Client: My target is an ArsR family transcriptional regulator from Streptomyces: MAATPAADPAAEPAHPDVDRPHVDRLELVEVLAALGHPVRLEIVRRLASGSEAFCGEVVPDLPRSSVTHHLKTLYESGVITRRPAGRRLYLALRRDDLELRFPGLLALVLG

My starting antibody Fv is: VH: QITLKESGPTLVKPTQTLTLTCTFSGFSLTESDVGISWIRQPPGKALEWLASITSSDVKNYNPSLKSRLTVTKDTSKNQVVLTMTNMDPVDTATYYCARLYGYNLDYWGQGTLVTVSS VL: DIQMTQSPSSLSTSVGDRVTITCRASQDISKYVAWYQQKPGKAPKLLIYDASTLESGVASRFSGSGSGTDFTFTISSLQPEDVATYFCQQNNYYPYTFGQGTKLEIK

Backbone model:
């Protein structure tokens, strides 16, 4: 949905992100596969420059169903978090988890 | 309370340029995830999406009308302006502005009938 | 452009009856359909988005279902204030397109 600055934590109770892979379960091949697409790299680059963004602003030129598919791929690999709040879906890069699990990977990929 | 209102001429001659202003309150284009869409409805016909502009200045236009449409915003005045060039009698319609929240049009103005006639 | 074919074009029924309106997309649009109510002389009002999610403040007698190409809008028990034209809209592909509408009247 929309990019909401980190300053909107109380608008709706956020759902816990219970379905995201635990950091211990992140696998390099899954992360690399998720990053191996131009659209998904652009999404990651946009999230790297901010703290959270909503899904509608990260790739505005694609159909919603295509964006949803790419976000699912990034989420299931453990590259991003998703935080539903009302009708909004906030996205953030799992920066600390990825750096903990794969030191230097994000810097290399984002260049 | 969120409200929107369309203003502009109600009668336009063929070939002229239509300029409509959407003035809104109860929200601001300084907020993330909001925007304004323009939609028209010819008498007795389906709604037709024309254009949108978001708080982050992303603009989208109906491809069939893109060469004729321009949308701009003035965030400080809570206004969005639609410009449509080379008006024709087939463009006679009620024109609406609506708040775009995510992908949906959750609040609409009352609409303004624009008649294109000699 | 995605064509949204809505049926029936008009419907006349009694207070308390169940109302069903359908919308078919010319290609797969996932769940990305909204339903709007437009009363005479008034702007449309959003009732349902993403096929089945009820907009805040909308009465629970309204519901929606479907995915892919076939979508259904239902009023479980028609009320007098529900006299209106109902439109589906897809917002998966630009340009976002609307159905022609279903005019609902009470006998």
């Amino acid at each position: 949905m929309a990019a909401t600055p980190a300053a909107d934590p109380a608008a709706e109770p956020a759902h816990p992100d219970v379905d995201r892979p635990h950091v211990d379960r992140l696998e390099l091949v899954e992360v690399l596969a998720a990053l191996g697409h131009p659209v998904r790299l652009e999404i990651v680059r946009r999230l790297a420059s901010g703290s959270e963004a909503f899904c509608g602003e990260v790739v505005p030129d694609l159909p919603r169903s295509s964006v949803t598919h790419h976000l699912k791929t990034l989420y299931e690999s453990g590259v991003i978090t998703r935080r539903p709040a009302g009708r909004r879906l906030y996205l953030a890069l799992r920066r600390d988890d990825l750096e903990l699990r794969f030191p230097g990977l994000l810097a290399l990929v984002l260049g | 309370q969120i409200t929107l209102k369309e203003s502009g001429p109600t009668l336009v001659k063929p070939t002229q340029t239509l300029t409509l202003t959407c003035t809104f309150s109860g929200f601001s284009l300084t907020e993330s995830d909001v925007g304004i869409s323009w939609i028209r409805q010819p008498p007795g016909k389906a709604l037709e999406w024309l254009a949108s502009i978001t708080s982050s200045d992303v603009k989208n236009y109906n491809p069939s009308l893109k060469s004729r449409l321009t949308v701009t915003k003035d965030t400080s005045k809570n206004q969005v302006v639609l410009t449509m060039t080379n008006m024709d009698p087939v463009d006679t319609a009620t024109y609406y502005c609506a708040r775009l929240y995510g992908y949906n049009l959750d609040y609409w103005g009352q609409g303004t009938l624009v008649t294109v006639s000699s | 452009d995605i064509q949204m074919t809505q049926s029936p074009s008009s419907l006349s029924t009694s207070v308390g009856d169940r109302v069903t309106i359908t919308c078919r997309a010319s290609q797969d649009i996932s769940k990305y359909v909204a339903w709007y109510q437009q009363k005479p002389g008034k702007a449309p009002k959003l009732l349902i988005y993403d096929a089945s999610t009820l907009e805040s403040g909308v009465a629970s007698r309204f519901s929606g279902s479907g995915s892919g190409t076939d979508f259904t809008f239902t009023i479980s028990s028609l009320q007098p204030e529900d006299v209106a034209t109902y439109f589906c809209q897809q917002n998966n592909y630009y340009p976002y397109t609307f159905g022609q509408g279903t005019k609902l009247e009470i006998k």

Which site are we discussing?

Consultant: It spans helical residues C55, G56, E57, R64, S65 and T68, strand residues R88 and Y90, and loop residues A53, F54, P60, P63 and R87. Target residues have no prefix, while H: and L: mark the antibody's heavy and light chains, each numbered sequentially. Every structure and outcome here is computed, and none is measured.

Client: What does H:D33→E in CDR-H1 do, together with L:N92→G in CDR-L3?

Consultant: The pair is predicted to weaken binding. It lengthens an acid and removes an amide, but neither this candidate nor the start can be placed reliably on the target, so contacts offer no explanation. The start remains the baseline, meaning the best design so far.

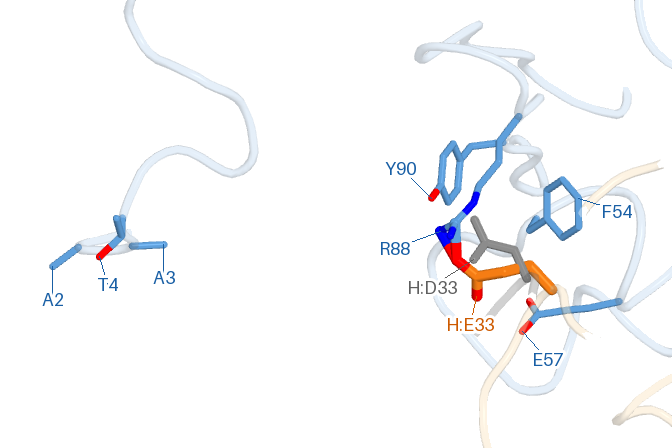
H:D33→E near target F54, E57, R88 and Y90, with the old side chain gray, the new one orange and target residues blue. Each close-up shows one of several predicted models, with close polar atoms joined by dashes; some don't hold up in repeat predictions, and the text doesn't count them.

Client: What about L:Y32→E in CDR-L1?

Consultant: Computed binding goes down. Losing the aromatic ring or adding a charge could be responsible, though the pose is too uncertain to tell.

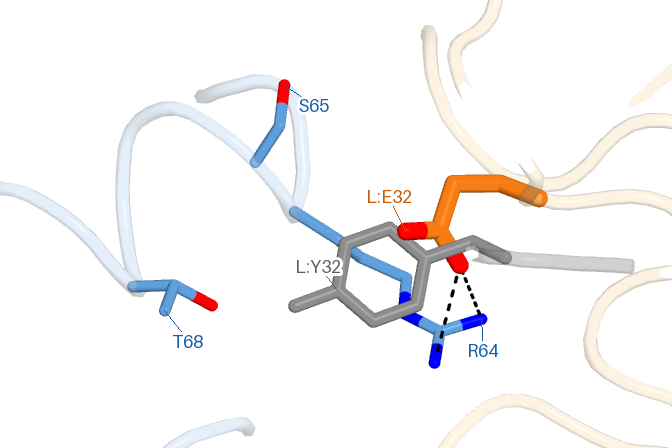
L:Y32→E with target R64, S65 and T68.

Client: And H:S32→G in CDR-H1?

Consultant: Predicted binding is about the same, so the baseline stands. Glycine drops the hydroxyl and loosens the backbone, but there are no dependable contacts to compare.

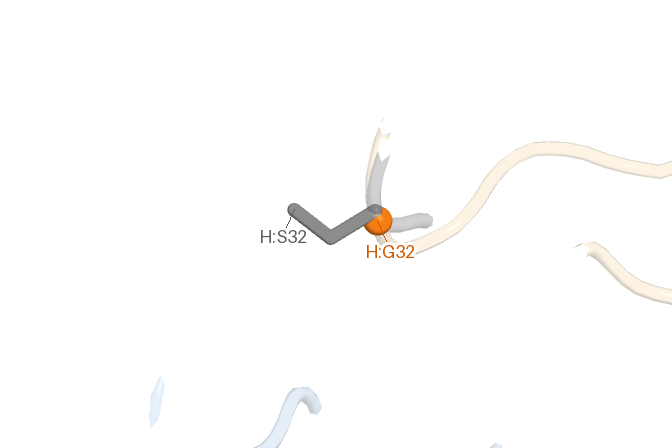
H:S32→G, with the old binder overlaid on the new pose and no target residue near enough to draw.

Client: Suppose H:Y101→R in CDR-H3 accompanies L:Y32→E?

Consultant: That candidate is predicted to bind more weakly. Its placement is unresolved, and since the light-chain mutation is unfavorable alone, the arginine's share is unclear.

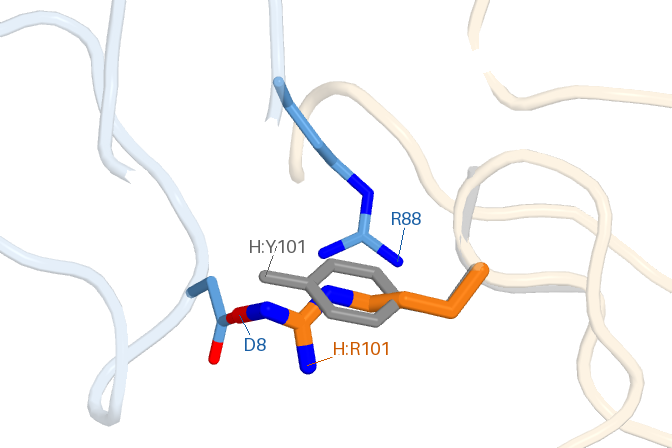
H:Y101→R with target D8 and R88, the old binder overlaid on the new pose.

Client: How about L:Y49→D in the framework, plus L:N92→F?

Consultant: Predicted binding is weaker. One position loses a ring and the other gains one; without a trustworthy pose, I can blame neither.

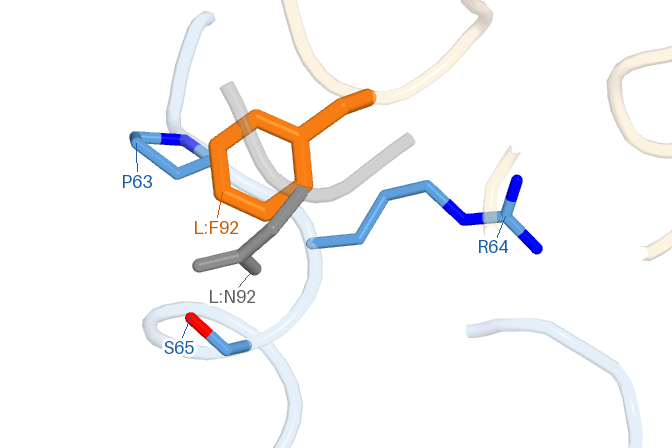
L:N92→F with target P63, R64 and S65.

Client: What of L:E55→D in CDR-L2 with L:Y93→M in CDR-L3?

Consultant: Computed binding holds roughly level. The shorter acid and flexible methionine leave the pose unsettled, and neither is kept.

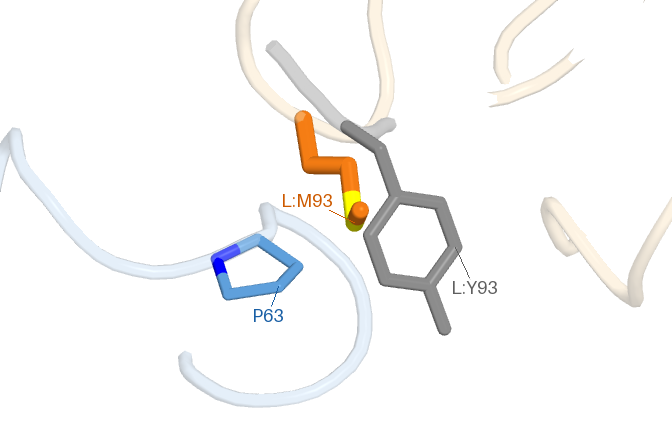
L:Y93→M beside target P63.

Client: What happens with L:Y32→W?

Consultant: It is predicted to weaken binding. Contacts remain uncertain, but tryptophan is aromatic too, so tyrosine's size or hydroxyl may matter here.

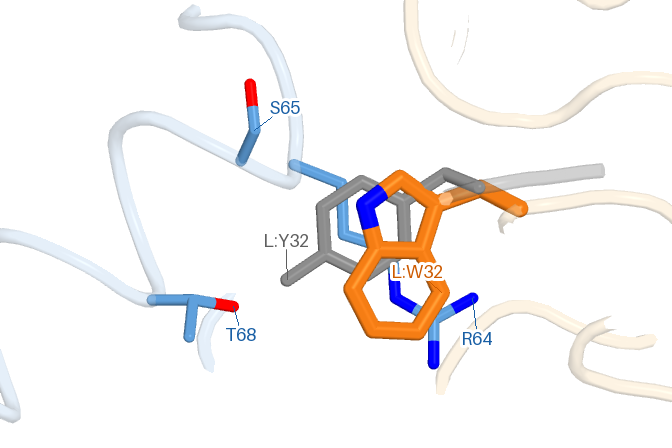
L:Y32→W with target R64, S65 and T68.

Client: And H:Y101→K combined with L:Y32→D?

Consultant: Computed binding goes down, again without a reliable pose. This echoes the arginine and glutamate pairing, although neither mutation is isolated.

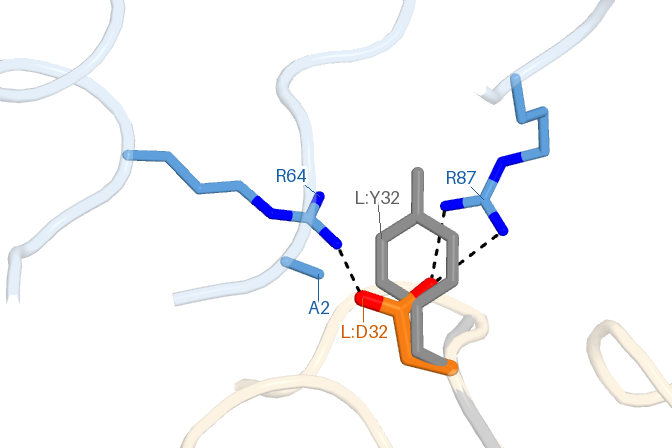
L:Y32→D with target A2, R64 and R87, the old binder overlaid on the new pose.

Client: How does H:D33→G fare with L:N92→Y?

Consultant: This candidate is predicted to bind more weakly than the start. It removes an acid from one loop and adds bulk to another, with no settled interface to interpret.

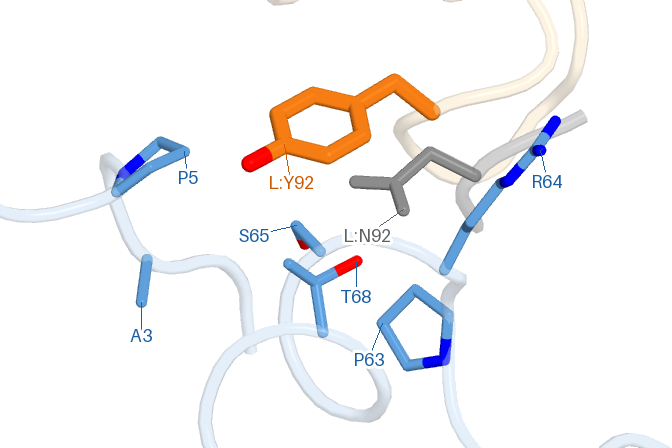
L:N92→Y with target P63, R64, S65 and T68.

Client: And H:D33→G alone?

Consultant: Predicted binding is far stronger, and this becomes the baseline. There is now a credible pose, in which H:G33 only grazes F54, E57, R88 and Y90. Aspartate may have crowded that spot or repelled E57. The previous candidate differs only by L:N92→Y, so that tyrosine appears to cancel the whole benefit.

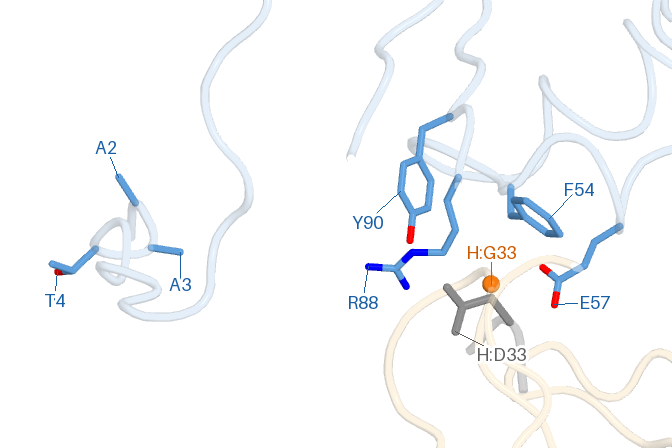
H:D33→G with target F54, E57, R88 and Y90.

Client: What does H:S56→G in CDR-H2 do?

Consultant: It leaves computed binding essentially unchanged. The serine's hydrogen bond to E57 gives way to one from the glycine backbone, and the H:G33 backbone also bonds to E57. These plausibly compensate. The baseline keeps serine.

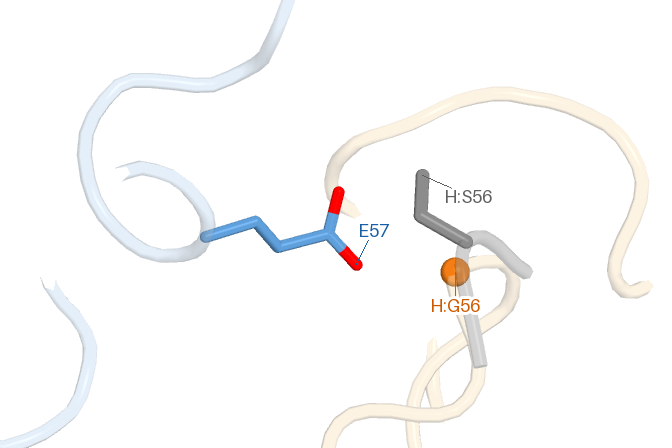
H:S56→G beside target E57.

Client: What about H:Y101→D?

Consultant: It is predicted to strengthen binding and is carried forward. Tyrosine lies against R87 and R88 and hydrogen-bonds to R88. Aspartate still rests against R87 and forms salt bridges with both arginines. Elsewhere, H:D106 settles against R87, while H:T54 loses its packing with E57. Matching this positive patch with a negative charge probably explains the gain.

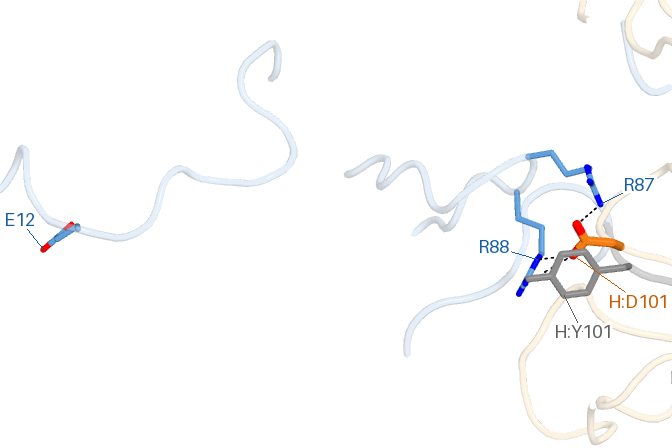
H:Y101→D with target E12, R87 and R88.

Client: And H:N60→R in CDR-H2 with H:N104→E in CDR-H3?

Consultant: Computed binding goes up, and both join the baseline. H:N60 has no lasting target contact, whereas the longer arginine hydrogen-bonds to the backbone of G56 and P60 and leans on P60. H:N104 merely brushes R87, whereas glutamate packs against it and forms a salt bridge with R64. Extra reach and charge could help at either position, so the credit stays with the pair.

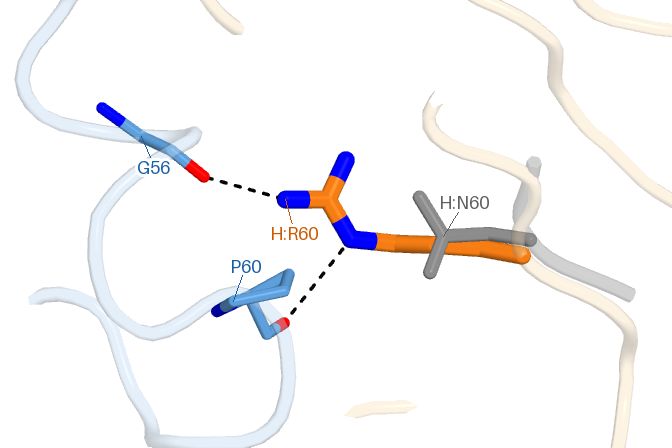
H:N60→R with target G56 and P60.

Client: How about H:S32→P with L:K31→E in CDR-L1?

Consultant: Predicted binding hardly moves, and neither is adopted. Proline gives up serine's hydrogen bonds to E57 and the F54 backbone, but keeps the backbone bond to Y90 and nestles against that ring. H:V34 gains packing with R88, while P60 loses its packing with H:V58 and its backbone bond to H:R60. These changes may balance out. Neither side chain at L:31 engages the target steadily.

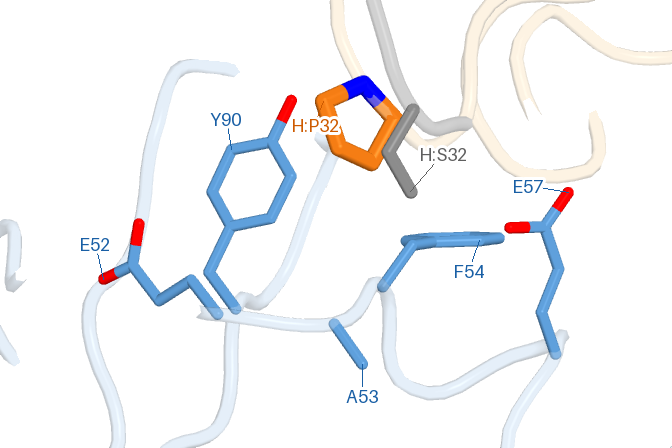
H:S32→P with target A53, F54, E57 and Y90.

Client: What does H:E31→D in CDR-H1 change?

Consultant: Computed binding stays about level, so glutamate remains. Either acid forms a salt bridge with R88, suggesting that charge matters more than length. The same P60 contacts with H:V58 and H:R60 drop out, at no evident cost.

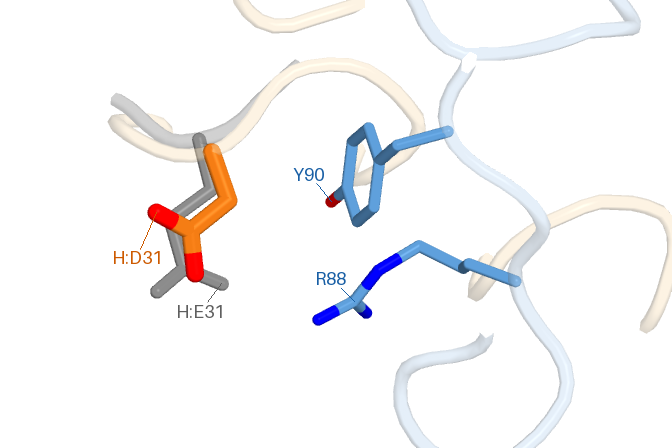
H:E31→D with target R88 and Y90.

Client: What if H:D101→Y restores the tyrosine?

Consultant: That is predicted to weaken binding, so aspartate stays. Its salt bridges with R87 and R88 revert to packing and a hydrogen bond to R88. H:S32 gains contacts with R88 and Y90, and H:R60 trades its bond to the G56 backbone for a salt bridge with D61. These apparently cannot make up for the missing acid.

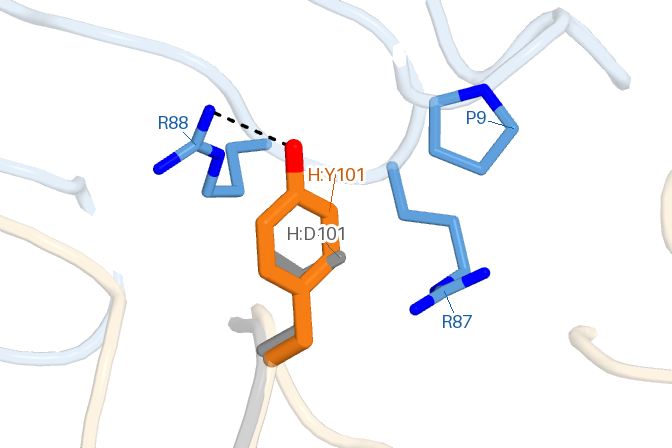
H:D101→Y with target P9, R87 and R88, the old binder overlaid on the new pose.

Client: And L:N91→Y in CDR-L3?

Consultant: The candidate is predicted to bind more weakly and is set aside. Asparagine hydrogen-bonds to R64, while tyrosine only presses against it, and H:Y103 loses its packing with C55. A compact polar group seems to fit better than a bulky ring.

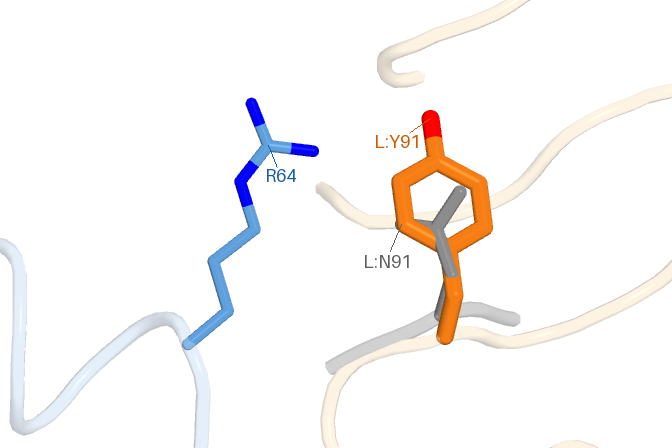
L:N91→Y beside target R64.

Client: Which design comes out best overall?

Consultant: The one carrying H:D33→G, H:N60→R, H:Y101→D and H:N104→E, which has a confidently modelled interface and is predicted to bind far more tightly than the start: VH: QITLKESGPTLVKPTQTLTLTCTFSGFSLTESGVGISWIRQPPGKALEWLASITSSDVKRYNPSLKSRLTVTKDTSKNQVVLTMTNMDPVDTATYYCARLDGYELDYWGQGTLVTVSS VL: DIQMTQSPSSLSTSVGDRVTITCRASQDISKYVAWYQQKPGKAPKLLIYDASTLESGVASRFSGSGSGTDFTFTISSLQPEDVATYFCQQNNYYPYTFGQGTKLEIK

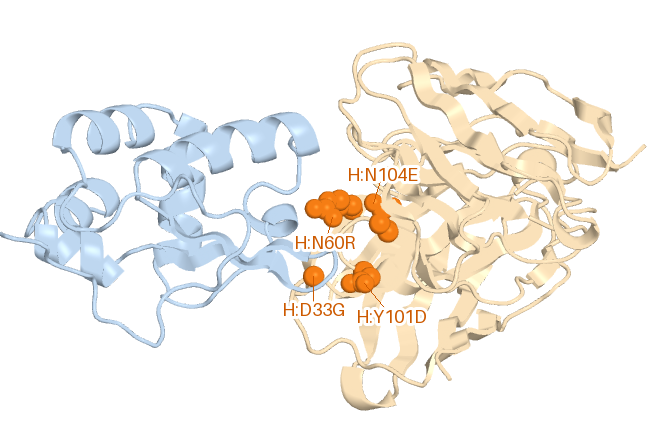
The whole final complex, with the target pale blue, the binder pale orange and side chains that differ from the start as orange spheres.

Client: So what does this target want from a binder?

Consultant: The predictions favor acids facing its arginines. H:D101 pairs with R87 and R88, H:E31 with R88, H:D106 and L:E55 with R87, and H:E104 and L:D50 with R64. Of these, H:D101 has the most direct support.

Around E57 they favor small, uncharged residues: glycine at H:33, with hydrogen bonds from H:S32, H:T54 and H:S56, although the serines are replaceable. Nearby, the long H:R60 reaches the target backbone.

Tyrosines supply packing: H:Y103 against F54, C55, G56 and R64, L:Y49 against R87, and L:Y32 against R64 and S65, with a hydrogen bond to T68. Compact amides add hydrogen bonds, from L:N91 to R64 and from L:N92 to R64 and S65.

The predictions argue against aspartate at H:33 and tyrosine at H:101, L:91 or L:92. They also disfavor glutamate or tryptophan at L:32, though that evidence comes from candidates with uncertain poses.